The target is an N-acetyltransferase from Actinomycetes.

Target sequence: MEPSSRASGVRLLHDDDRDRYVALDGDEVVGVLYYGDEPSEEPTVRDLRSTVVAPERNGEGIGSTLVRFALDDVRRRGLMARPTCWFVRGWIQRHRVYADLLAEPSRERTQADPDDERNETL

Starting minibinder sequence: SEEEEERERRRLLRALRALRAAFQRINPEQAEQVKHNIEDMRRNRFSLEEMAEMFEIMSMFYERALAQ

Co-folded model of the target and the binder:
């Protein structure tokens, strides 16, 4: 079986006017990745803020395809990225080839958030 | 402006009404995904326009899913 990332007939579009990347199946929107740019940093940081995929298409790789498209666009434009979206954060952990684009880890929750268990295999 | 803000509020309310109708029929995993997206919007301080767009997209997605 081939991966379905491109074979699902999904077309990708950068909707620059609305700060988003869009996945289309024909004329139908099936996924969106919304961002915001922080131009006060050099290079500009593109904050990847929210990812939504049509739930009946979950597991087809549309979210992964959107994130990859966005990060490739960030690289092409000479920007950096910040993954504040929960999905993008997890995705980059599995695709470390894109880690060079990360601005700086926010370290926003380094204080003791997940210290509630004894981390014995859990 | 106030007129633009009022228009975006009405847009947001329509989208929320539609999403609420679908939300009563989606499964728990889908509901959790919606919750995550709302938390992301709140944490990132989305504007009224941004929230309206996101709720419109979510409501469209879940209405389509339920129609299948």
């Amino acid at each position: 079986m081939e991966p379905s990332s491109r074979a699902s007939g999904v077309r990708l579009l950068h909707d620059d006017d609305r700060d988003r990347y869009v996945a289309l199946d024909g004329d139908e929107v099936v996924g969106v990745l919304y961002y915001g740019d922080e131009p006060s940093e050099e290079p500009t940081v593109r904050d990847l803020r929210s990812t939504v995929v049509a739930p009946e298409r979950n597991g087809e790789g549309i979210g992964s395809t959107l994130v990859r498209f966005a990060l490739d666009d960030v690289r092409r434009r000479g920007l950096m990225a910040r993954p504040t979206c929960w999905f993008v954060r997890g995705w980059i952990q599995r695709h470390r080839v894109y880690a060079d684009l990360l601005a700086e880890p926010s370290r926003e929750r380094t204080q003791a958030d997940p210290d509630d268990e004894r981390n014995e295999t859990l | 402006s106030e007129e633009e803000e009022e228009r975006e509020r009405r847009r947001l309310l329509r989208a929320l009404r539609a999403l609420r109708a679908a939300f009563q029929r989606i499964n728990p995993e889908q509901a959790e995904q919606v919750k995550h997206n709302i938390e992301d919007m709140r944490r990132n301080r989305f504007s009224l326009e941004e929230m309206a767009e996101m709720f419109e997209i979510m409501s469209m997605f879940y209405e389509r899913a339920l129609a299948q």

Every structure and binding effect described here is predicted by computation, not measured.

## Candidate 1: E53D

The mutation E53D, in helix 3 of the binder, improves predicted binding. Glu53 forms a salt bridge with target Arg18, and the shorter aspartate preserves it. Elsewhere, binder Asn37 gains a hydrogen bond to the backbone of target Thr51. A shorter link between the charges may let the binder settle more favorably. This candidate becomes the parent sequence, the design on which further mutations are made.

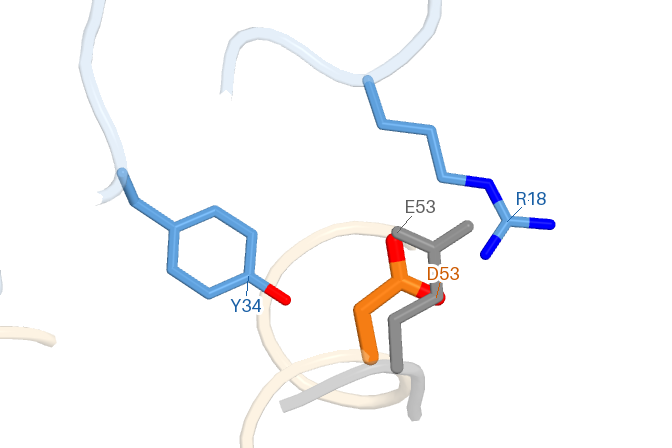
E53D with target Arg18 and Tyr34, showing the old side chain in gray, the new one in orange and target residues in blue. In every panel, a dashed line is a polar contact in that particular model; the description keeps to bonds found in a majority of the models.

## Candidate 2: E32Y

With E32Y in helix 2, predicted binding is essentially unchanged. Glu32 has no consistent partner, whereas tyrosine lies against target Asp115 and Arg118. Binder Asn44 meanwhile loses its hydrogen bond to the backbone of target Arg49. Added contact need not bring a net benefit, and the parent sequence keeps Glu32.

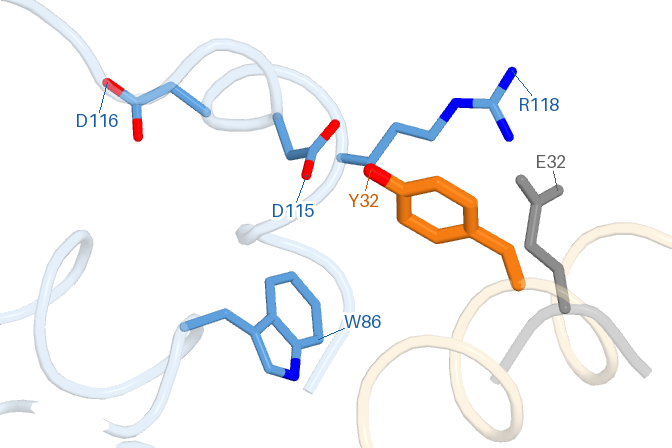
E32Y with target Trp86, Asp115, Asp116 and Arg118.

## Candidate 3: D40S

D40S, also in helix 2, makes little difference to predicted binding. Aspartate only grazes target Arg49, Ser50, Cys85 and Trp86, and serine makes no lasting contact. Binder Asn37 loses its bond to target Thr51, and binder Asn44 loses hold of target Arg49, suggesting that these interactions are dispensable here. Asp40 stays.

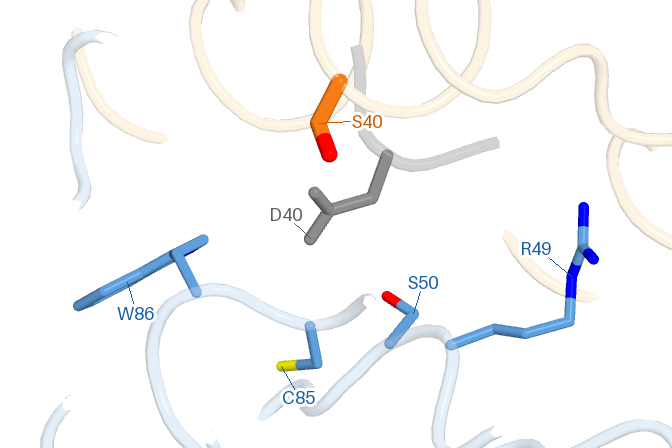
D40S beside target Arg49, Ser50, Cys85 and Trp86.

## Candidate 4: Y62M

Y62M in helix 3 weakens predicted binding. Both side chains rest against target Pro55, but a flat aromatic ring often suits proline better than a flexible chain does, which may explain the difference. The bond from binder Asn37 to target Thr51 also disappears, although D40S sheds it without evident cost. The mutation is discarded.

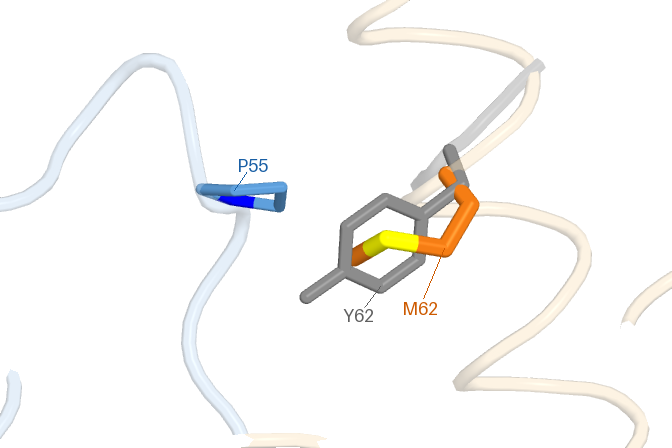
Y62M next to target Pro55.

## Candidate 5: R64I

The candidate carrying R64I in helix 3 is less likely to bind, by the model. Arg64 lies along target Glu28, forms salt bridges with Glu28 and Glu56, and donates a hydrogen bond to the Val29 backbone. Isoleucine merely brushes Glu56. Its side chain has neither charge nor a hydrogen bond donor, which probably makes it a poor match for this acidic patch. Arg64 is retained.

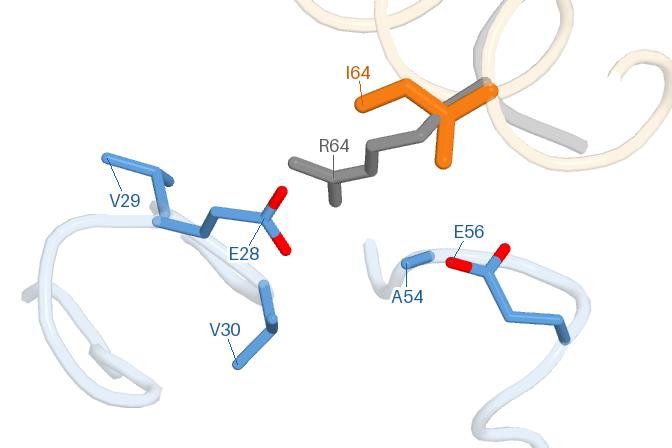
R64I with target Glu28, Val29 and Glu56.

## Candidate 6: F46V

F46V, in the loop between helices 2 and 3, leaves predicted binding about level. Valine preserves phenylalanine's contact with target Arg49. Binder Gln33 and Asn37 gain contacts with target Trp86, as does binder Met58 with target Val52, while the hydrogen bonds to the target backbone at Thr51 and Arg49 vanish. These shifts may offset one another. The parent sequence keeps Phe46.

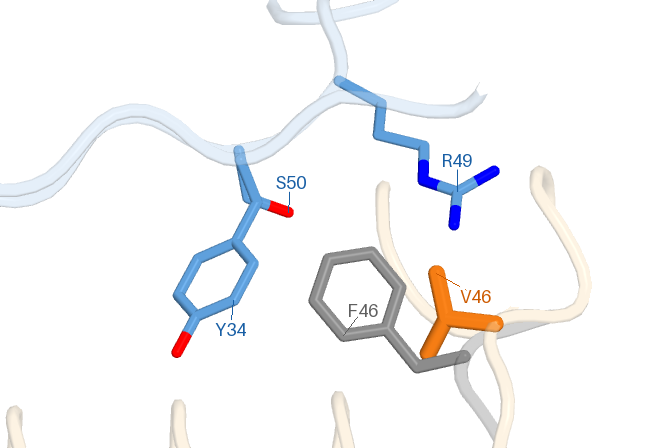
F46V near target Tyr34, Arg49 and Ser50.

## Candidate 7: N44M

The helix 2 mutation N44M brings a predicted loss in binding. Asn44 hydrogen-bonds to target Thr84 and the Arg49 backbone. Methionine touches both residues but makes neither bond, and binder Asn37 also releases target Thr51. Since earlier candidates tolerate losing the backbone bonds, the missing Thr84 bond or the added bulk is the likelier cause. Asn44 remains.

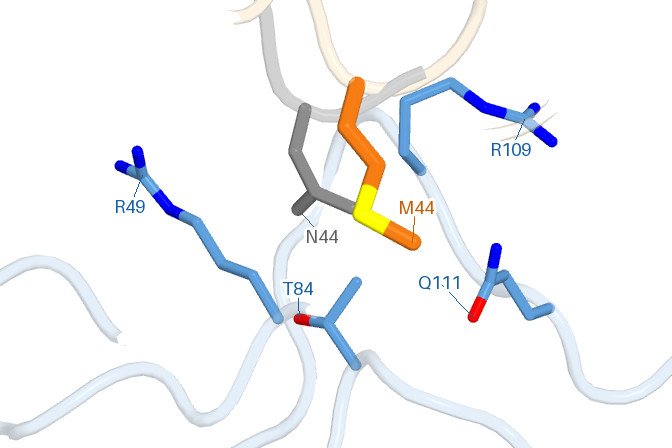
N44M among target Arg49, Thr84, Arg109 and Gln111.

## Candidate 8: A65K

When A65K is introduced in helix 3, predicted binding is reduced. Alanine lightly touches target Pro55 and Glu56. Lysine makes fuller contact with Pro55 but forms no salt bridge with Glu56. The contacts do not explain the loss, and the mutation is not kept.

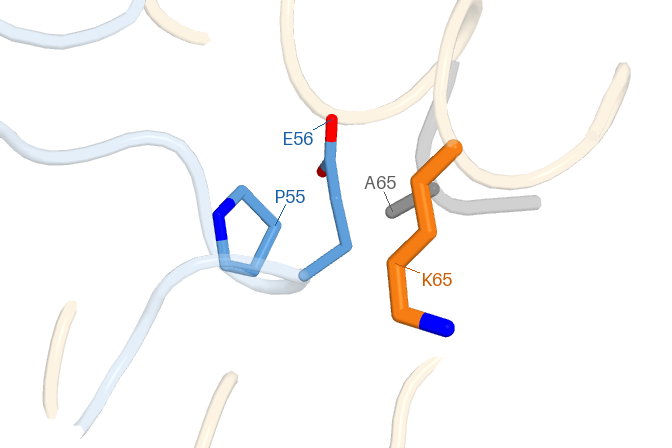
A65K beside target Pro55 and Glu56.

## Candidate 9: M58F

M58F in helix 3 gives weaker predicted binding. Methionine scarcely reaches target Val52, while phenylalanine sits against it, and binder Asn37 gains a hydrogen bond to target Ser50. However, binder Asn44 loses its interactions with target Arg49 and Thr84. The rigid ring may improve local packing at the expense of the fit farther away. The parent sequence keeps Met58.

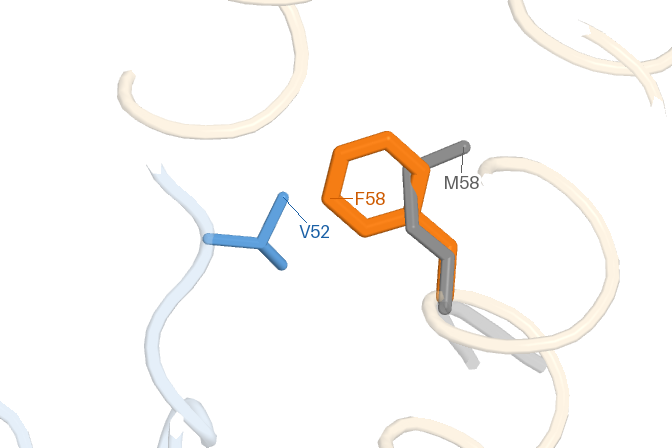
M58F next to target Val52.

## Candidate 10: R64T

R64T in helix 3 causes a large predicted loss in binding. Like isoleucine, threonine gives up the salt bridges to target Glu28 and Glu56 and the bond to the Val29 backbone, leaving only a glancing contact with Glu56. Binder Asn37 also loses its bond to target Thr51. Threonine's lower tendency to form a helix may help explain why it fares worse than isoleucine. The mutation is rejected.

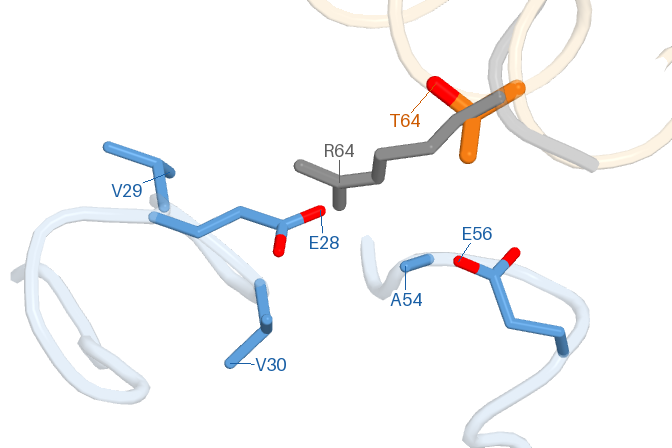
R64T with target Glu28, Val29 and Glu56.

## Candidate 11: F61P

With F61P in helix 3, the design is far less likely to bind, by the model. Phe61 covers a largely nonpolar target surface formed by Val29, Val30, Gly31, Val52, Val53, Ala54 and Pro55. The proline variant cannot be placed reliably on the target, so its contacts are unknown. Proline removes the aromatic ring and lacks the backbone amide hydrogen that a helix uses, so it probably disturbs both packing and fold. Phe61 stays.

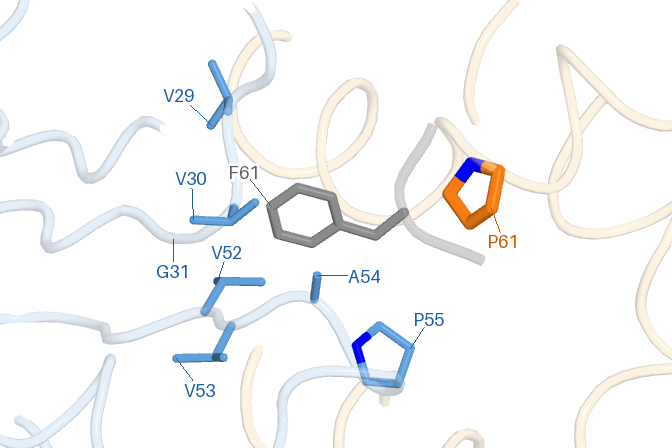
F61P laid onto the pose of the parent sequence, with target Val29 to Gly31 and Val52 to Pro55.

## Candidate 12: F61L

F61L, at the same position, leaves predicted binding roughly unchanged. Of the surface that phenylalanine covers, leucine retains only target Ala54, and binder Asn44 loses its bond to target Arg49. Apparently in compensation, binder Met58 closes on target Val52, and binder Ala65 on target Pro55 and Glu56. This suggests that proline's penalty involves more than the missing aromatic ring. The parent sequence is retained.

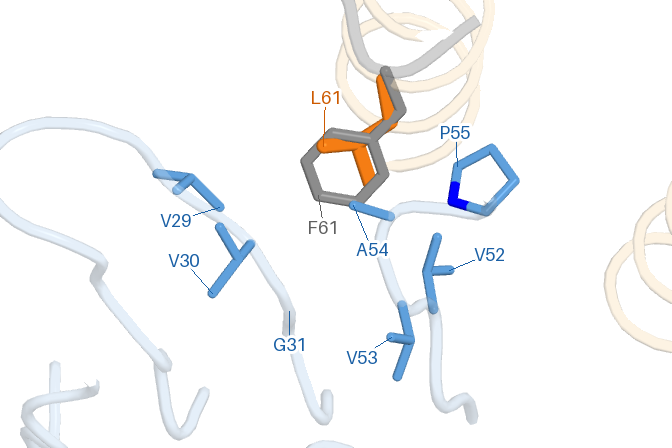
F61L with target Val29 to Gly31 and Val52 to Pro55.

## Candidate 13: R43A

R43A in helix 2 yields a predicted gain in binding. Arginine only skims target Thr84 and Gln111, and alanine has no stable partner. The new contacts arise elsewhere: binder Asp40 settles against target Ser50, while binder Asp53 adds a salt bridge to target Arg20 and a hydrogen bond to Tyr34. Removing a long, charged side chain that contributes little may allow a closer fit. This candidate, carrying E53D and R43A, becomes the parent sequence.

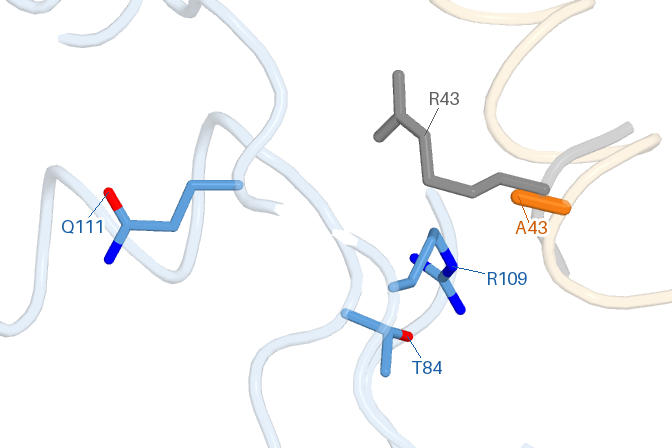
R43A near target Thr84, Arg109 and Gln111.

## Candidate 14: E50N

The helix 3 mutation E50N has no clear effect on predicted binding. Glu50 pairs with target Arg49 but also lies near the like-charged Asp19. Neutral asparagine gives up both attraction and repulsion, instead contacting target Tyr34 and hydrogen-bonding to the Arg18 backbone. Nearby contacts shift too, with binder Phe46 trading target Tyr34 for Ser50. The exchanges appear to balance, and Glu50 is kept.

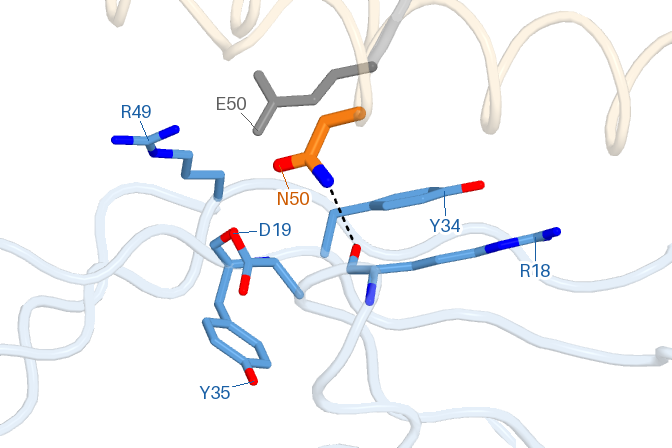
E50N among target Arg18, Asp19, Tyr34 and Arg49.

## Candidate 15: Y62T

After Y62T in helix 3, predicted binding is much weaker. Threonine loses tyrosine's contact with target Pro55, and the binder's Asp40 and Asp53 contacts gained with R43A disappear. A new hydrogen bond from binder Gln33 to the backbone of target Val53 does not make up the difference. Since methionine still reaches Pro55 and costs less in an earlier parent sequence, covering this proline seems important. Tyr62 remains.

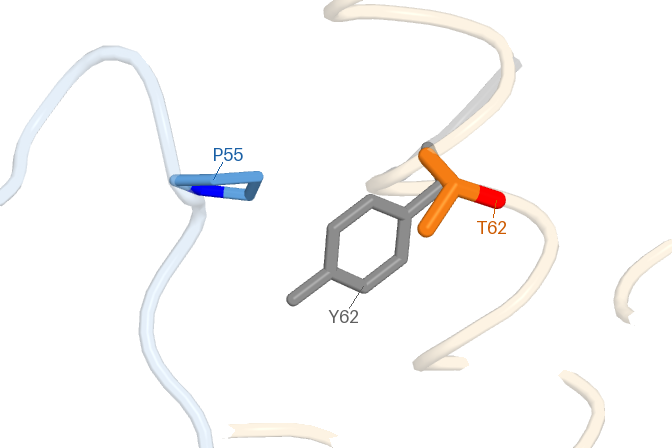
Y62T next to target Pro55.

## Candidate 16: Q30M

Q30M in helix 2 reduces predicted binding. Glutamine and methionine both lie against target Pro55, so the local contact offers no explanation. Among the more distant changes, binder Met58 and Met60 gain contacts with target Val52 and Val29, respectively, while binder Asn44 loses its hydrogen bond to target Thr84. That bond is also absent with N44M and M58F, a suggestive pattern that falls short of proof. The mutation is dropped.

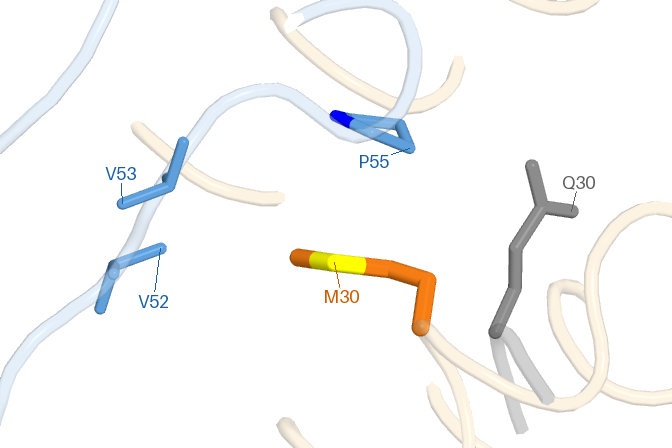
Q30M with target Val52, Val53 and Pro55.

## Candidate 17: H36R

With H36R in helix 2, predicted binding is stronger. Histidine rests on target Trp86, and arginine keeps that contact while adding a salt bridge to target Asp113. No other contacts change, so the new charge pair is the likely source of the gain: arginine is long enough to lie against a ring and still reach an acid. H36R joins E53D and R43A in the parent sequence.

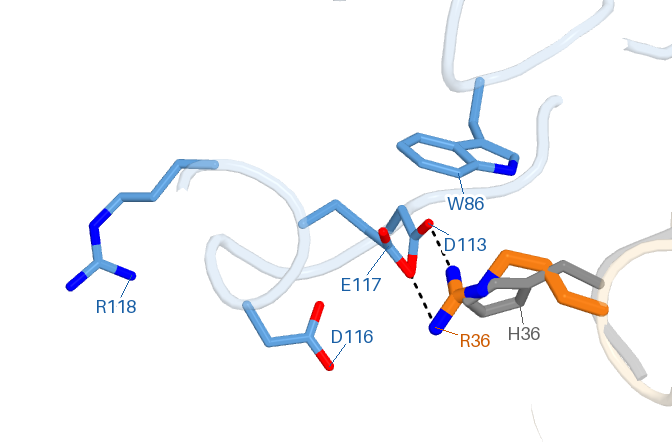
H36R with target Trp86, Asp113 and Asp116 to Arg118.

## Candidate 18: R64K

R64K in helix 3 lowers predicted binding. Lysine preserves the salt bridge to target Glu28 but loses the one to Glu56 and the bond to the Val29 backbone. Binder Asp53 also loses its bonds to target Arg20 and Tyr34, and binder Phe61 its contact with target Gly31. Positive charge alone appears insufficient, probably because arginine's broad guanidinium group can engage several partners at once. Arg64 stays.

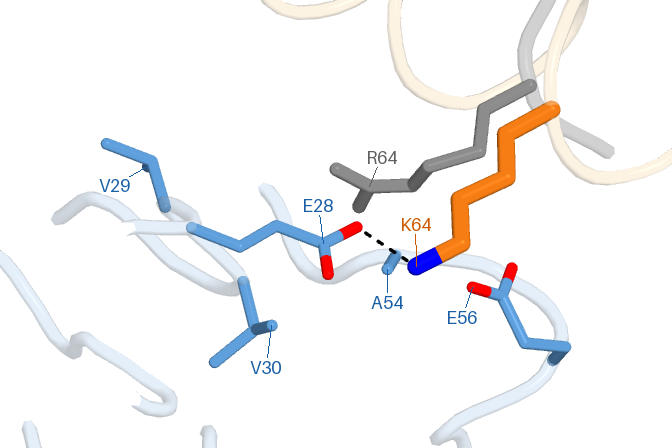
R64K with target Glu28, Val29 and Glu56.

## Candidate 19: F46M

The loop mutation F46M sharply reduces predicted binding. In this parent sequence Phe46 lies against target Tyr34 and Arg49, and methionine holds neither. Binder Met58 gains contact with target Val52, but binder Asn37 and Asp53 lose their links to target Thr51 and Arg20, respectively. Valine, tolerated in an earlier parent sequence, keeps the Arg49 contact, so steady packing may matter more here than size. The mutation is not adopted.

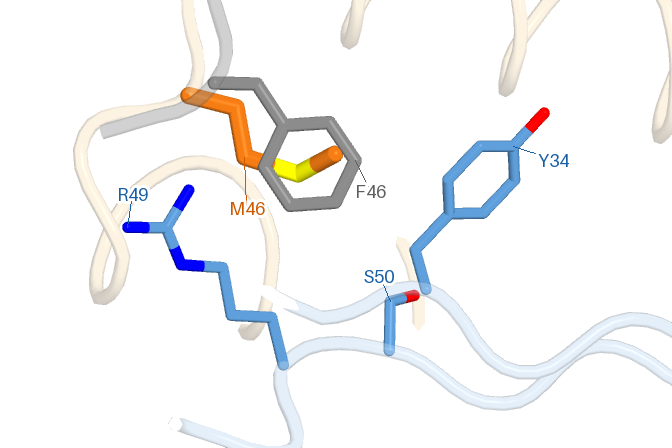
F46M near target Tyr34, Arg49 and Ser50.

## The resulting design

The best design is candidate 17, which combines E53D, R43A and H36R. By the model, it is far more likely to bind than the starting sequence, and its interface is predicted with confidence.

Final sequence: SEEEEERERRRLLRALRALRAAFQRINPEQAEQVKRNIEDMRANRFSLEEMADMFEIMSMFYERALAQ

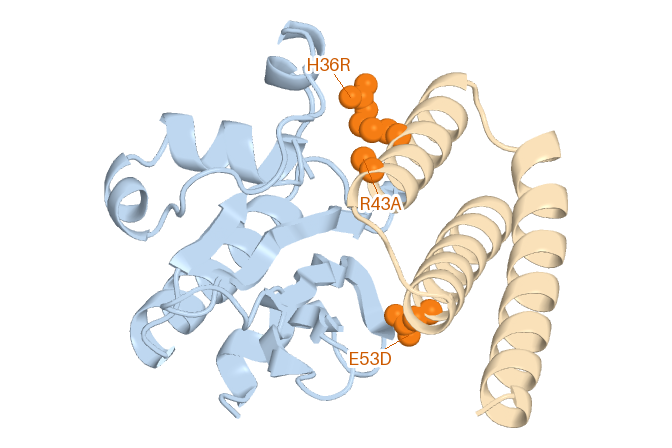
The final complex, with the target in pale blue, the binder in pale orange and the side chains changed by H36R, R43A and E53D as orange spheres.

The predictions favor a binder whose helix 3 covers the target's nonpolar surface around Val29, Val52 and Pro55. Binder position 61 suits a hydrophobic residue compatible with a helix, either phenylalanine or leucine, and position 62 does best with tyrosine against Pro55. Binder Met54 and Ile57 add packing, though neither is varied. In the binder's loop, position 46 appears to need a side chain that stays against target Arg49, as phenylalanine and valine do.

Around this surface, the predictions favor polar side chains of particular length and shape. On the binder, these are arginine at 64 for target Glu28, Glu56 and the Val29 backbone; aspartate at 53 for target Arg18, Arg20 and Tyr34; arginine at 36 for target Trp86 and Asp113; and asparagine at 44 for target Thr84. At binder positions 43 and 65, alanine is preferred to the long basic residues compared with it.

The binder substitutions that the predictions most strongly disfavor are proline at 61, threonine at 62 or 64, and methionine at 46. Lysine or isoleucine at 64, phenylalanine at 58, and methionine at 30, 44 or 62 also carry predicted costs, even where the new side chain still meets the target.